The target is thioredoxin from Flavobacteriales: METNKKNQLQILDFWAPKCRACENLGLFLDQLREKYGDAFELIKINAREYEEERLKFRVMNVPTLIFLKDGDLVFRNVGFDNDIKQVIENEIMNHLPR

The starting nanobody, numbered sequentially along its chain, is: QVQLQESGGGLVQAGGSLRLSCAASGYTVSISFMGWYRQAPGKEREFVAAITKSGRTDYADSVKGRFTISRDNAKNTVYLQMNSLKPEDTAVYYCAAENLYDGEDGYWGQGTQVTVSS

The two are predicted to dock like this:
């Protein structure tokens, strides 16, 4: 049996306190986590506390959503509104394991 | 409630230098990250450089060694020194500052045109 070495999608959600769009994105990602289960790992990063990660991923503003596949950046989005929801979900589907 | 005003753009021959300035005004006390982005015609806006209030910096690979970002906290001003300019550096350069409070877009200036002739 192979080890569990699968291409796993990691989603980085950079957020900050008192950020309404961050709250809305977080709720949406929680819904997607429920829908897709463990198909991706969700990592929520408080932008006020993690300067090194912000520099590494060039995160100027929040919310910023970053998708990593095997450590490689495959998707990036700044901001959040209803218009981007389908784009985010489509991007998750594009990277689901088989 | 932060306003950003860029200056210093213009036309320069390849190999030349320009220095961009971005003055911030308004409620600037808690702004840590400021930076520069650029957008060439027909292309997406791309990251150029960022600087934190503590002086830590990051650069796009395409500008490392040629561009230097710096900051004067007393004047609330960020600078971009651009040396060894190439035609591919031609773009509108935008100053940007973090907005971590309302979850809206960050603060952006109006942009300043940099044109590098061959």
């Amino acid at each position: 049996m192979e080890t569990n070495k699968k291409n796993q999608l990691q989603i980085l959600d950079f957020w900050a306190p008192k950020c309404r769009a961050c709250e809305n994105l977080g709720l949406f990602l929680d819904q997607l986590r429920e829908k897709y289960g463990d198909a991706f790992e969700l990592i929520k990063i408080n932008a006020r506390e993690y300067e090194e990660e912000r520099l590494k991923f060039r995160v100027m503003n929040v919310p910023t959503l970053i998708f990593l596949k095997d450590g490689d950046l495959v998707f990036r989005n700044v901001g959040f509104d209803n218009d981007i929801k389908q784009v985010i979900e489509n991007e998750i589907m594009n990277h689901l394991p088989r | 409630q932060v306003q950003l005003q860029e200056s210093g753009g213009g036309l320069v021959q390849a190999g030349g230098s320009l220095r961009l300035s971005c003055a911030a005004s308004g409620y600037t006390v808690s702004i840590s990250f400021m930076g520069w982005y650029r957008q060439a015609p027909g292309k997406e806006r791309e990251f150029v450089a960022a600087i934190t209030k503590s002086g830590r910096t990051d650069y796009a690979d395409s500008v490392k060694g040629r561009f230097t970002i710096s900051r004067d906290n007393a004047k609330n001003t960020v600078y971009l020194q651009m040396n060894s300019l190439k035609p591919e550096d031609t773009a509108v350069y935008y100053c940007a500052a973090e907005n971590l409070y309302d979850g809206e877009d960050g603060y952006w200036g109006q942009g300043t045109q940099v044109t590098v002739s061959s």

Every structure and every judgment about binding here comes from computation, not from experiment.

## Mutant 1: position 106

The nanobody receives aspartate in place of Gly106, a CDR3 residue that only grazes the target's Asn61. The mutant is a far poorer predicted binder than the starting design, which remains the incumbent. No reliable pose emerges, so contacts cannot explain the loss, though the loop may need glycine's small size or flexibility.

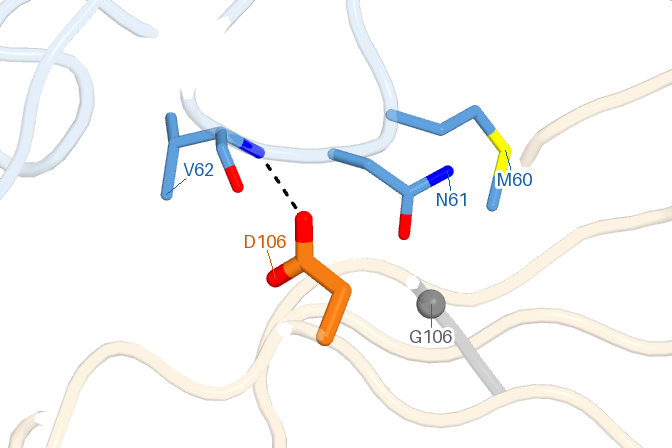
Aspartate in place of Gly106, with the old residue gray, the new one orange, and target Met60, Asn61 and Val62 blue. Here and below, any dashes link polar atoms that lie close in one sampled model; some don't hold up in repeat predictions, and the text doesn't count them.

## Mutant 2: positions 97 and 102

CDR3 takes glycine in place of Ala97, which brushes target Met60 and Asn61, and glutamate in place of Asp102, which brushes target Lys18 and Ala21. The result is a poorer predicted binder. It cannot be placed on the target with confidence, and neither edit can be singled out.

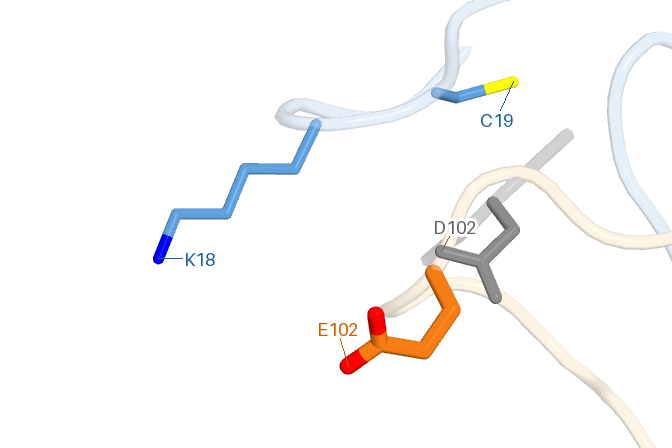
Glutamate in place of Asp102, overlaid on the earlier pose beside target Lys18 and Cys19.

## Mutant 3: positions 35 and 101

This mutant has phenylalanine in place of Gly35 in CDR1 and glutamate in place of Tyr101 in CDR3. The glycine hardly reaches target Met60, while the tyrosine rests against target Arg48. The pair makes a far better predicted binder, and both edits enter the incumbent.

Phe35 now packs against target Met60, while Glu101 only skims target Arg48 and Val62. The binder's Ala96 also meets Met60, its Asn99 forms a backbone hydrogen bond with that methionine, and its Thr52 bonds to target Glu51. Covering a hydrophobic methionine with an aromatic ring plausibly helps, but this mutant cannot separate the edits.

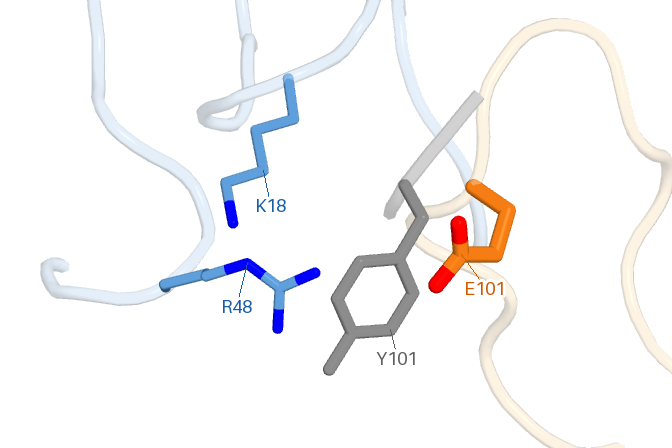
Glutamate in place of Tyr101, with target Lys18 and Arg48.

## Mutant 4: positions 56 and 105

The edits are glutamine in place of Arg56, a CDR2 residue salt-bridged to target Glu52, and threonine in place of Asp105, a CDR3 residue grazing target Asn61. This is a poorer predicted binder than the incumbent. Thr105 stays peripheral, and Gln56 only brushes target Glu51, Glu52 and Leu55. Losing a positive charge beside two glutamates is the likelier cause.

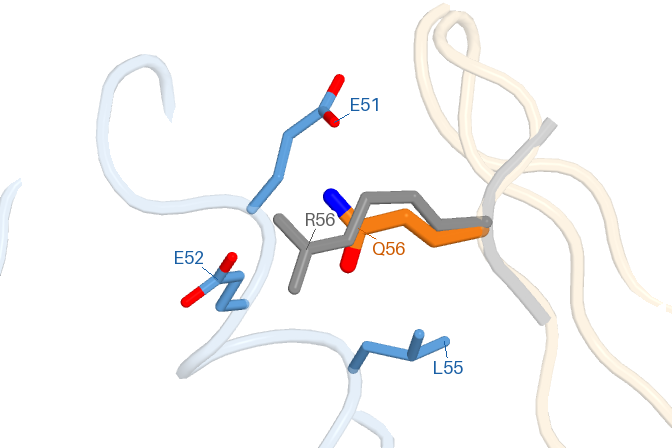
Glutamine in place of Arg56, with target Glu51, Glu52 and Leu55.

## Mutant 5: position 100

CDR3 receives phenylalanine in place of Leu100, which lies against target Ala47, Arg48, Arg54 and Val62. The mutant is a better predicted binder and becomes the incumbent.

Phe100 keeps those partners and adds target Ala16 and Asn61. Elsewhere, binder Phe35 reaches target Val59 and binder Glu98 settles against target Arg54, although binder Asp102 lets go of target Cys19 and Arg20. The broad ring probably fills more of a site lined by small hydrophobic residues and the long side chains of arginines.

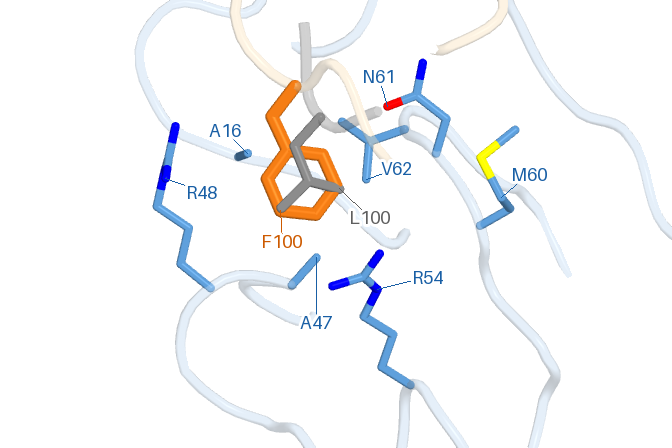
Phenylalanine in place of Leu100, among target Ala16, Ala47, Arg48, Arg54, Asn61 and Val62.

## Mutant 6: positions 101 and 105

Here CDR3 carries glutamine in place of Glu101 and leucine in place of Asp105. In the incumbent, Glu101 touches target Lys18 and forms a salt bridge with target Arg48, while Asp105 skims target Met60 and Asn61. A poorer predicted binder results. Gln101 holds no lasting contact and Leu105 finds little to pack against, suggesting that a charge pair is lost with little in return.

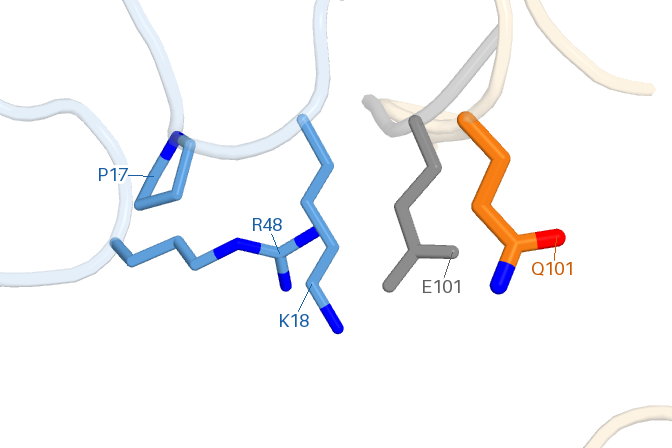
Glutamine in place of Glu101, with target Pro17, Lys18 and Arg48.

## Mutant 7: positions 33 and 100

Tyrosine in place of Phe33 alters a CDR1 ring lying against target Glu51, Arg54 and Leu55, and leucine in place of Phe100 undoes the latest accepted edit. Together they give a far poorer predicted binder.

Tyr33 hydrogen-bonds to the backbone of target Glu51 but loses Leu55, and Leu100 keeps only target Arg48, Arg54 and Val62. The drop exceeds what reversing mutant 5 should cost, so the added hydroxyl probably hurts too.

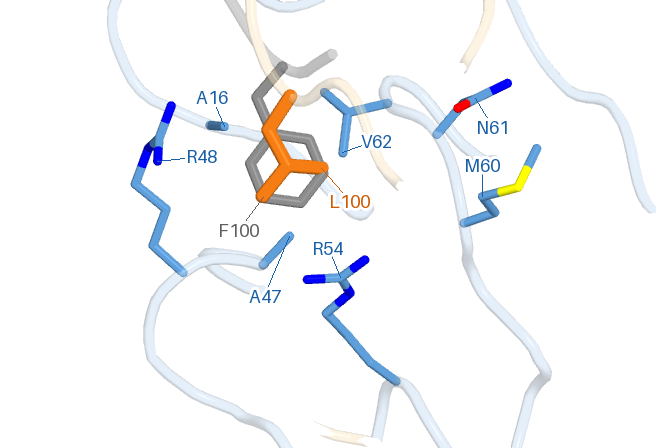
Leucine in place of Phe100, among target Ala16, Ala47, Arg48, Arg54 and Val62.

## Mutant 8: position 104

The edit is serine in place of Glu104, a CDR3 residue whose backbone hydrogen-bonds to target Asn61. Predicted binding is essentially unchanged, and the incumbent keeps its glutamate. Ser104 makes the same bond, presumably because that bond does not use the side chain.

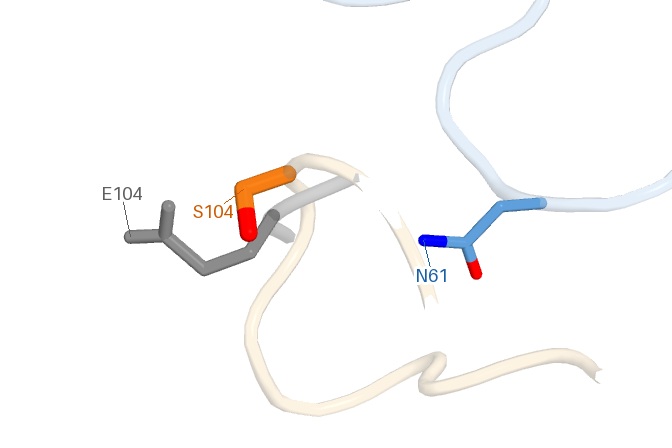
Serine in place of Glu104, beside target Asn61.

## Mutant 9: positions 100 and 104

Serine in place of Phe100 replaces the ring against target Arg48, Val62 and their neighbours, while lysine in place of Glu104 reverses a charge beside target Asn61. The mutant is a far poorer predicted binder. Ser100 has no stable partner, and Lys104 merely brushes that asparagine. Lost packing is a likely cause, perhaps compounded by bringing lysine toward a basic surface.

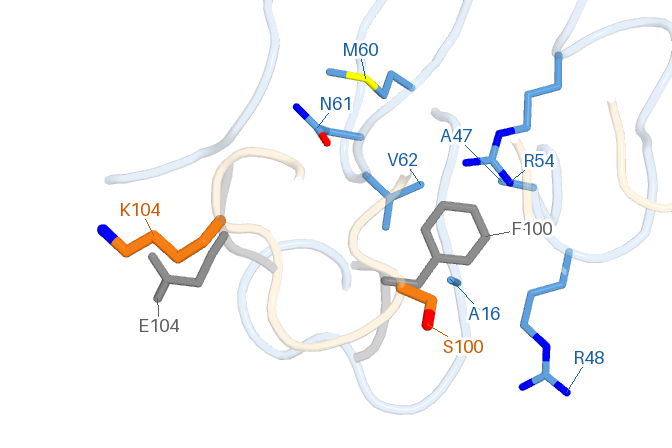
Serine in place of Phe100 and lysine in place of Glu104, with target Arg48, Arg54, Asn61 and Val62.

## Mutant 10: position 35

CDR1 takes asparagine in place of Phe35, which covers target Val59 and Met60. This single edit yields a far poorer predicted binder. Asn35 scarcely reaches the methionine, and the binder also loses Thr52's hydrogen bond to target Glu51 and Glu98's salt bridge to target Arg54. A short polar side chain seems ill suited to this hydrophobic patch.

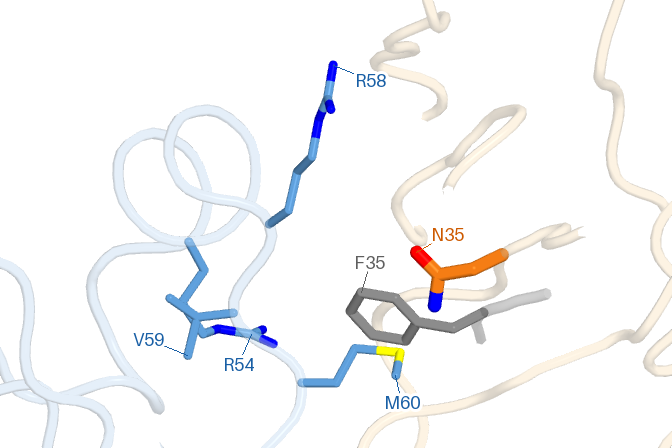
Asparagine in place of Phe35, with target Arg54, Arg58, Val59 and Met60.

## Mutant 11: positions 29 and 100

Isoleucine in place of Val29, a CDR1 residue with no regular target contact, accompanies leucine in place of Phe100, the ring reaching from target Ala16 to Val62. The combination is a poorer predicted binder. Ile29 remains unengaged, while Leu100 misses target Ala16 and Asn61. This mirrors mutant 5, so the leucine alone could account for it.

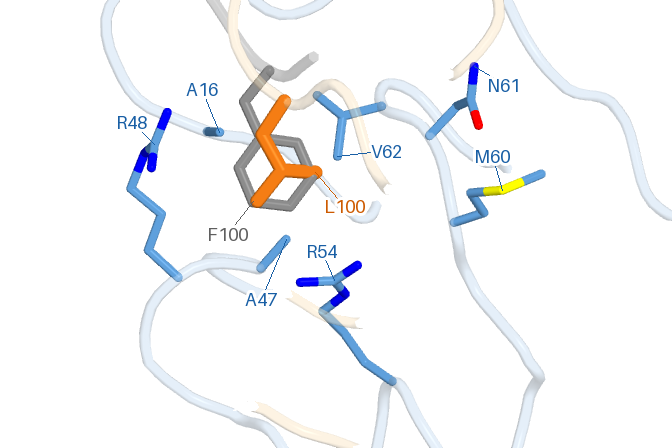
Leucine in place of Phe100, with target Ala16, Arg48, Arg54, Asn61 and Val62.

## Mutant 12: position 35

Glycine in place of Phe35 restores the starting residue opposite target Val59 and Met60. The reversion is a far poorer predicted binder. Gly35 hardly meets the methionine, binder Ala96 loses it too, and binder Thr52 no longer bonds to target Glu51. With this edit isolated, Phe35 clearly matters to the prediction in its own right, perhaps partly by seating neighbouring contacts.

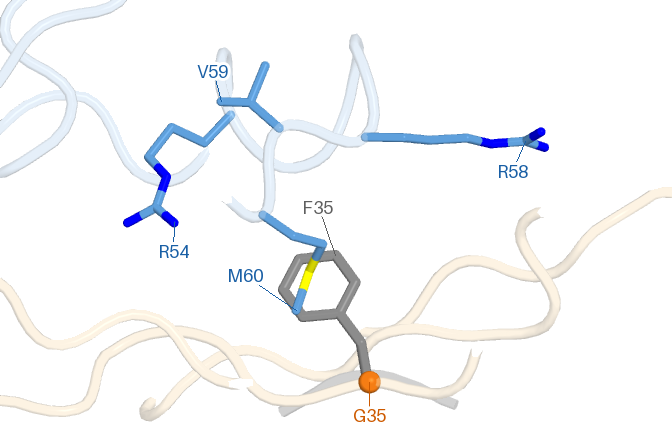
Glycine in place of Phe35, with target Arg54, Arg58, Val59 and Met60.

## Mutant 13: positions 103 and 106

CDR3 receives methionine in place of Gly103, which skims target Cys19, Ala21 and Val62, and leucine in place of Gly106, which skims target Met60 and Asn61. The outcome is a far poorer predicted binder.

Both new side chains make contact: Met103 with much of the site that Phe100 uses in the incumbent, and Leu106 with target Met60 and Asn61. However, binder Phe35, Ala96 and Glu98 lose packing against target Val59, Met60 and Arg54, respectively. The added bulk appears to disturb a better arrangement.

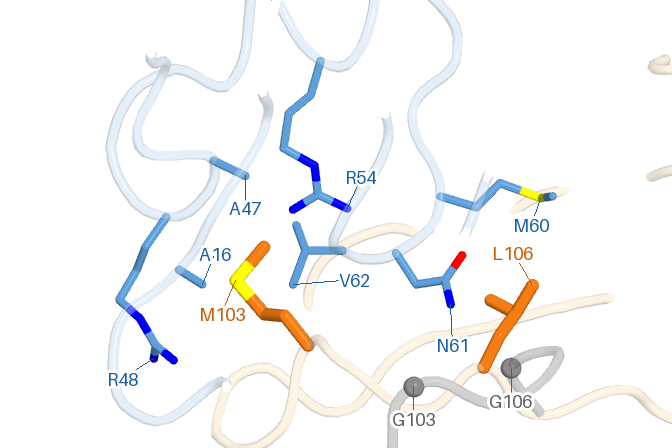
Methionine in place of Gly103 and leucine in place of Gly106, with the old binder overlaid on the new pose near target Arg48, Met60, Asn61 and Val62.

## Mutant 14: positions 100 and 104

This mutant has proline in place of Phe100, the ring against target Arg48 and Val62, and serine in place of Glu104, the backbone partner of target Asn61. It is a poorer predicted binder. Ser104 keeps its bond, but Pro100 offers only a backbone hydrogen bond to target Arg48. Since the serine is neutral alone, the missing ring is probably responsible.

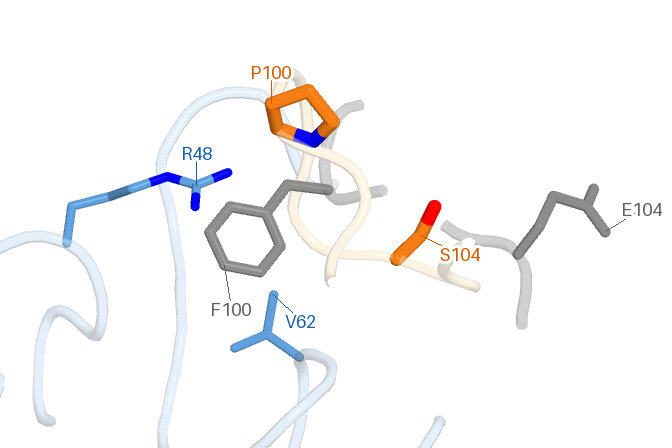
Proline in place of Phe100 and serine in place of Glu104, with the old binder overlaid on the new pose near target Arg48 and Val62.

## Mutant 15: position 103

The sole edit is leucine in place of Gly103, which lightly touches target Cys19, Ala21 and Val62. It gives a poorer predicted binder. Leu103 packs against target Ala21, but binder Phe35 loses target Val59 and binder Glu101 loses target Lys18. As with methionine, bulk here seems to cost contacts elsewhere.

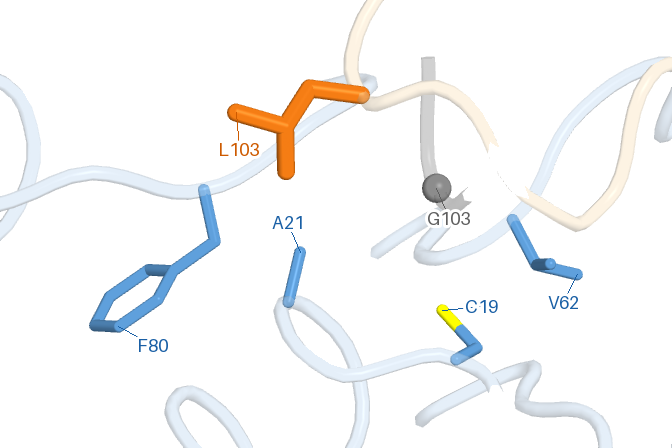
Leucine in place of Gly103, with target Cys19, Ala21, Val62 and Phe80.

## Mutant 16: position 58

CDR2 takes tryptophan in place of Asp58, which rests on target Leu55 and forms a salt bridge with target Arg58. The mutant is a far poorer predicted binder. Without a trustworthy pose the reason is uncertain, but tryptophan cannot supply the charge and may be too large.

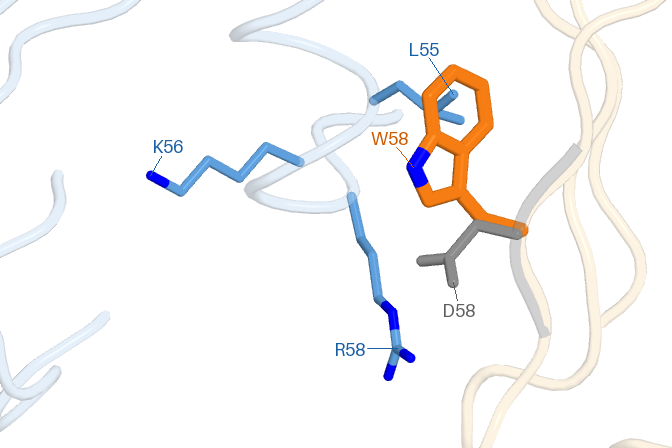
Tryptophan in place of Asp58, overlaid on the earlier pose beside target Leu55, Lys56 and Arg58.

## Mutant 17: positions 52 and 98

The edits are aspartate in place of Thr52 in CDR2 and aspartate in place of Glu98 in CDR3. Thr52 bonds to target Glu51 and touches target Leu55, while Glu98 both packs and pairs its charge with target Arg54. A far poorer predicted binder results. Asp52 sets a negative charge beside target Glu51, and Asp98 keeps the salt bridge but loses the packing. Repulsion and shorter reach may both contribute.

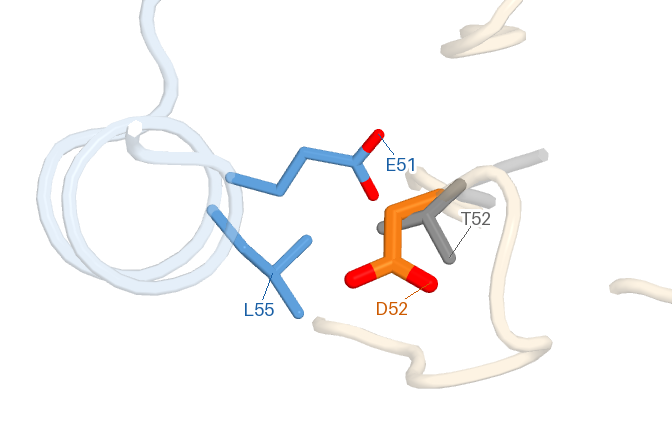
Aspartate in place of Thr52, with target Glu51 and Leu55.

## What the predictions favor

The best design is mutant 5, a far better predicted binder than the start, with a confidently modelled interface. It carries phenylalanine in place of Gly35, phenylalanine in place of Leu100 and glutamate in place of Tyr101.

Its sequence is: QVQLQESGGGLVQAGGSLRLSCAASGYTVSISFMFWYRQAPGKEREFVAAITKSGRTDYADSVKGRFTISRDNAKNTVYLQMNSLKPEDTAVYYCAAENFEDGEDGYWGQGTQVTVSS

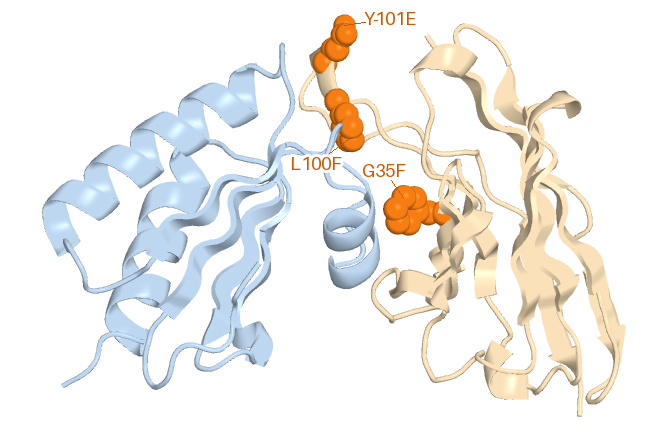
The final complex, with the target pale blue, the binder pale orange and the changed side chains as orange spheres.

The predictions most clearly favor aromatic rings at two binder positions: Phe35 over target Val59 and Met60, and Phe100 among target Ala16, Ala47, Arg48, Arg54, Asn61 and Val62. Binder Phe33 adds packing against target Glu51, Arg54 and Leu55.

Around these rings they favor complementary charges, pairing binder Arg56, Asp58, Glu98 and Glu101 with target Glu52, Arg58, Arg54 and Arg48, respectively, and a neutral hydrogen-bond donor, Thr52, beside target Glu51. Most of that evidence comes from paired edits and is less certain. Binder position 104 tolerates serine.

They disfavor smaller or polar residues at binder positions 35 and 100, broken salt bridges, an acid facing target Glu51, and larger residues in place of binder Gly103 or Gly106, even when those add contacts of their own.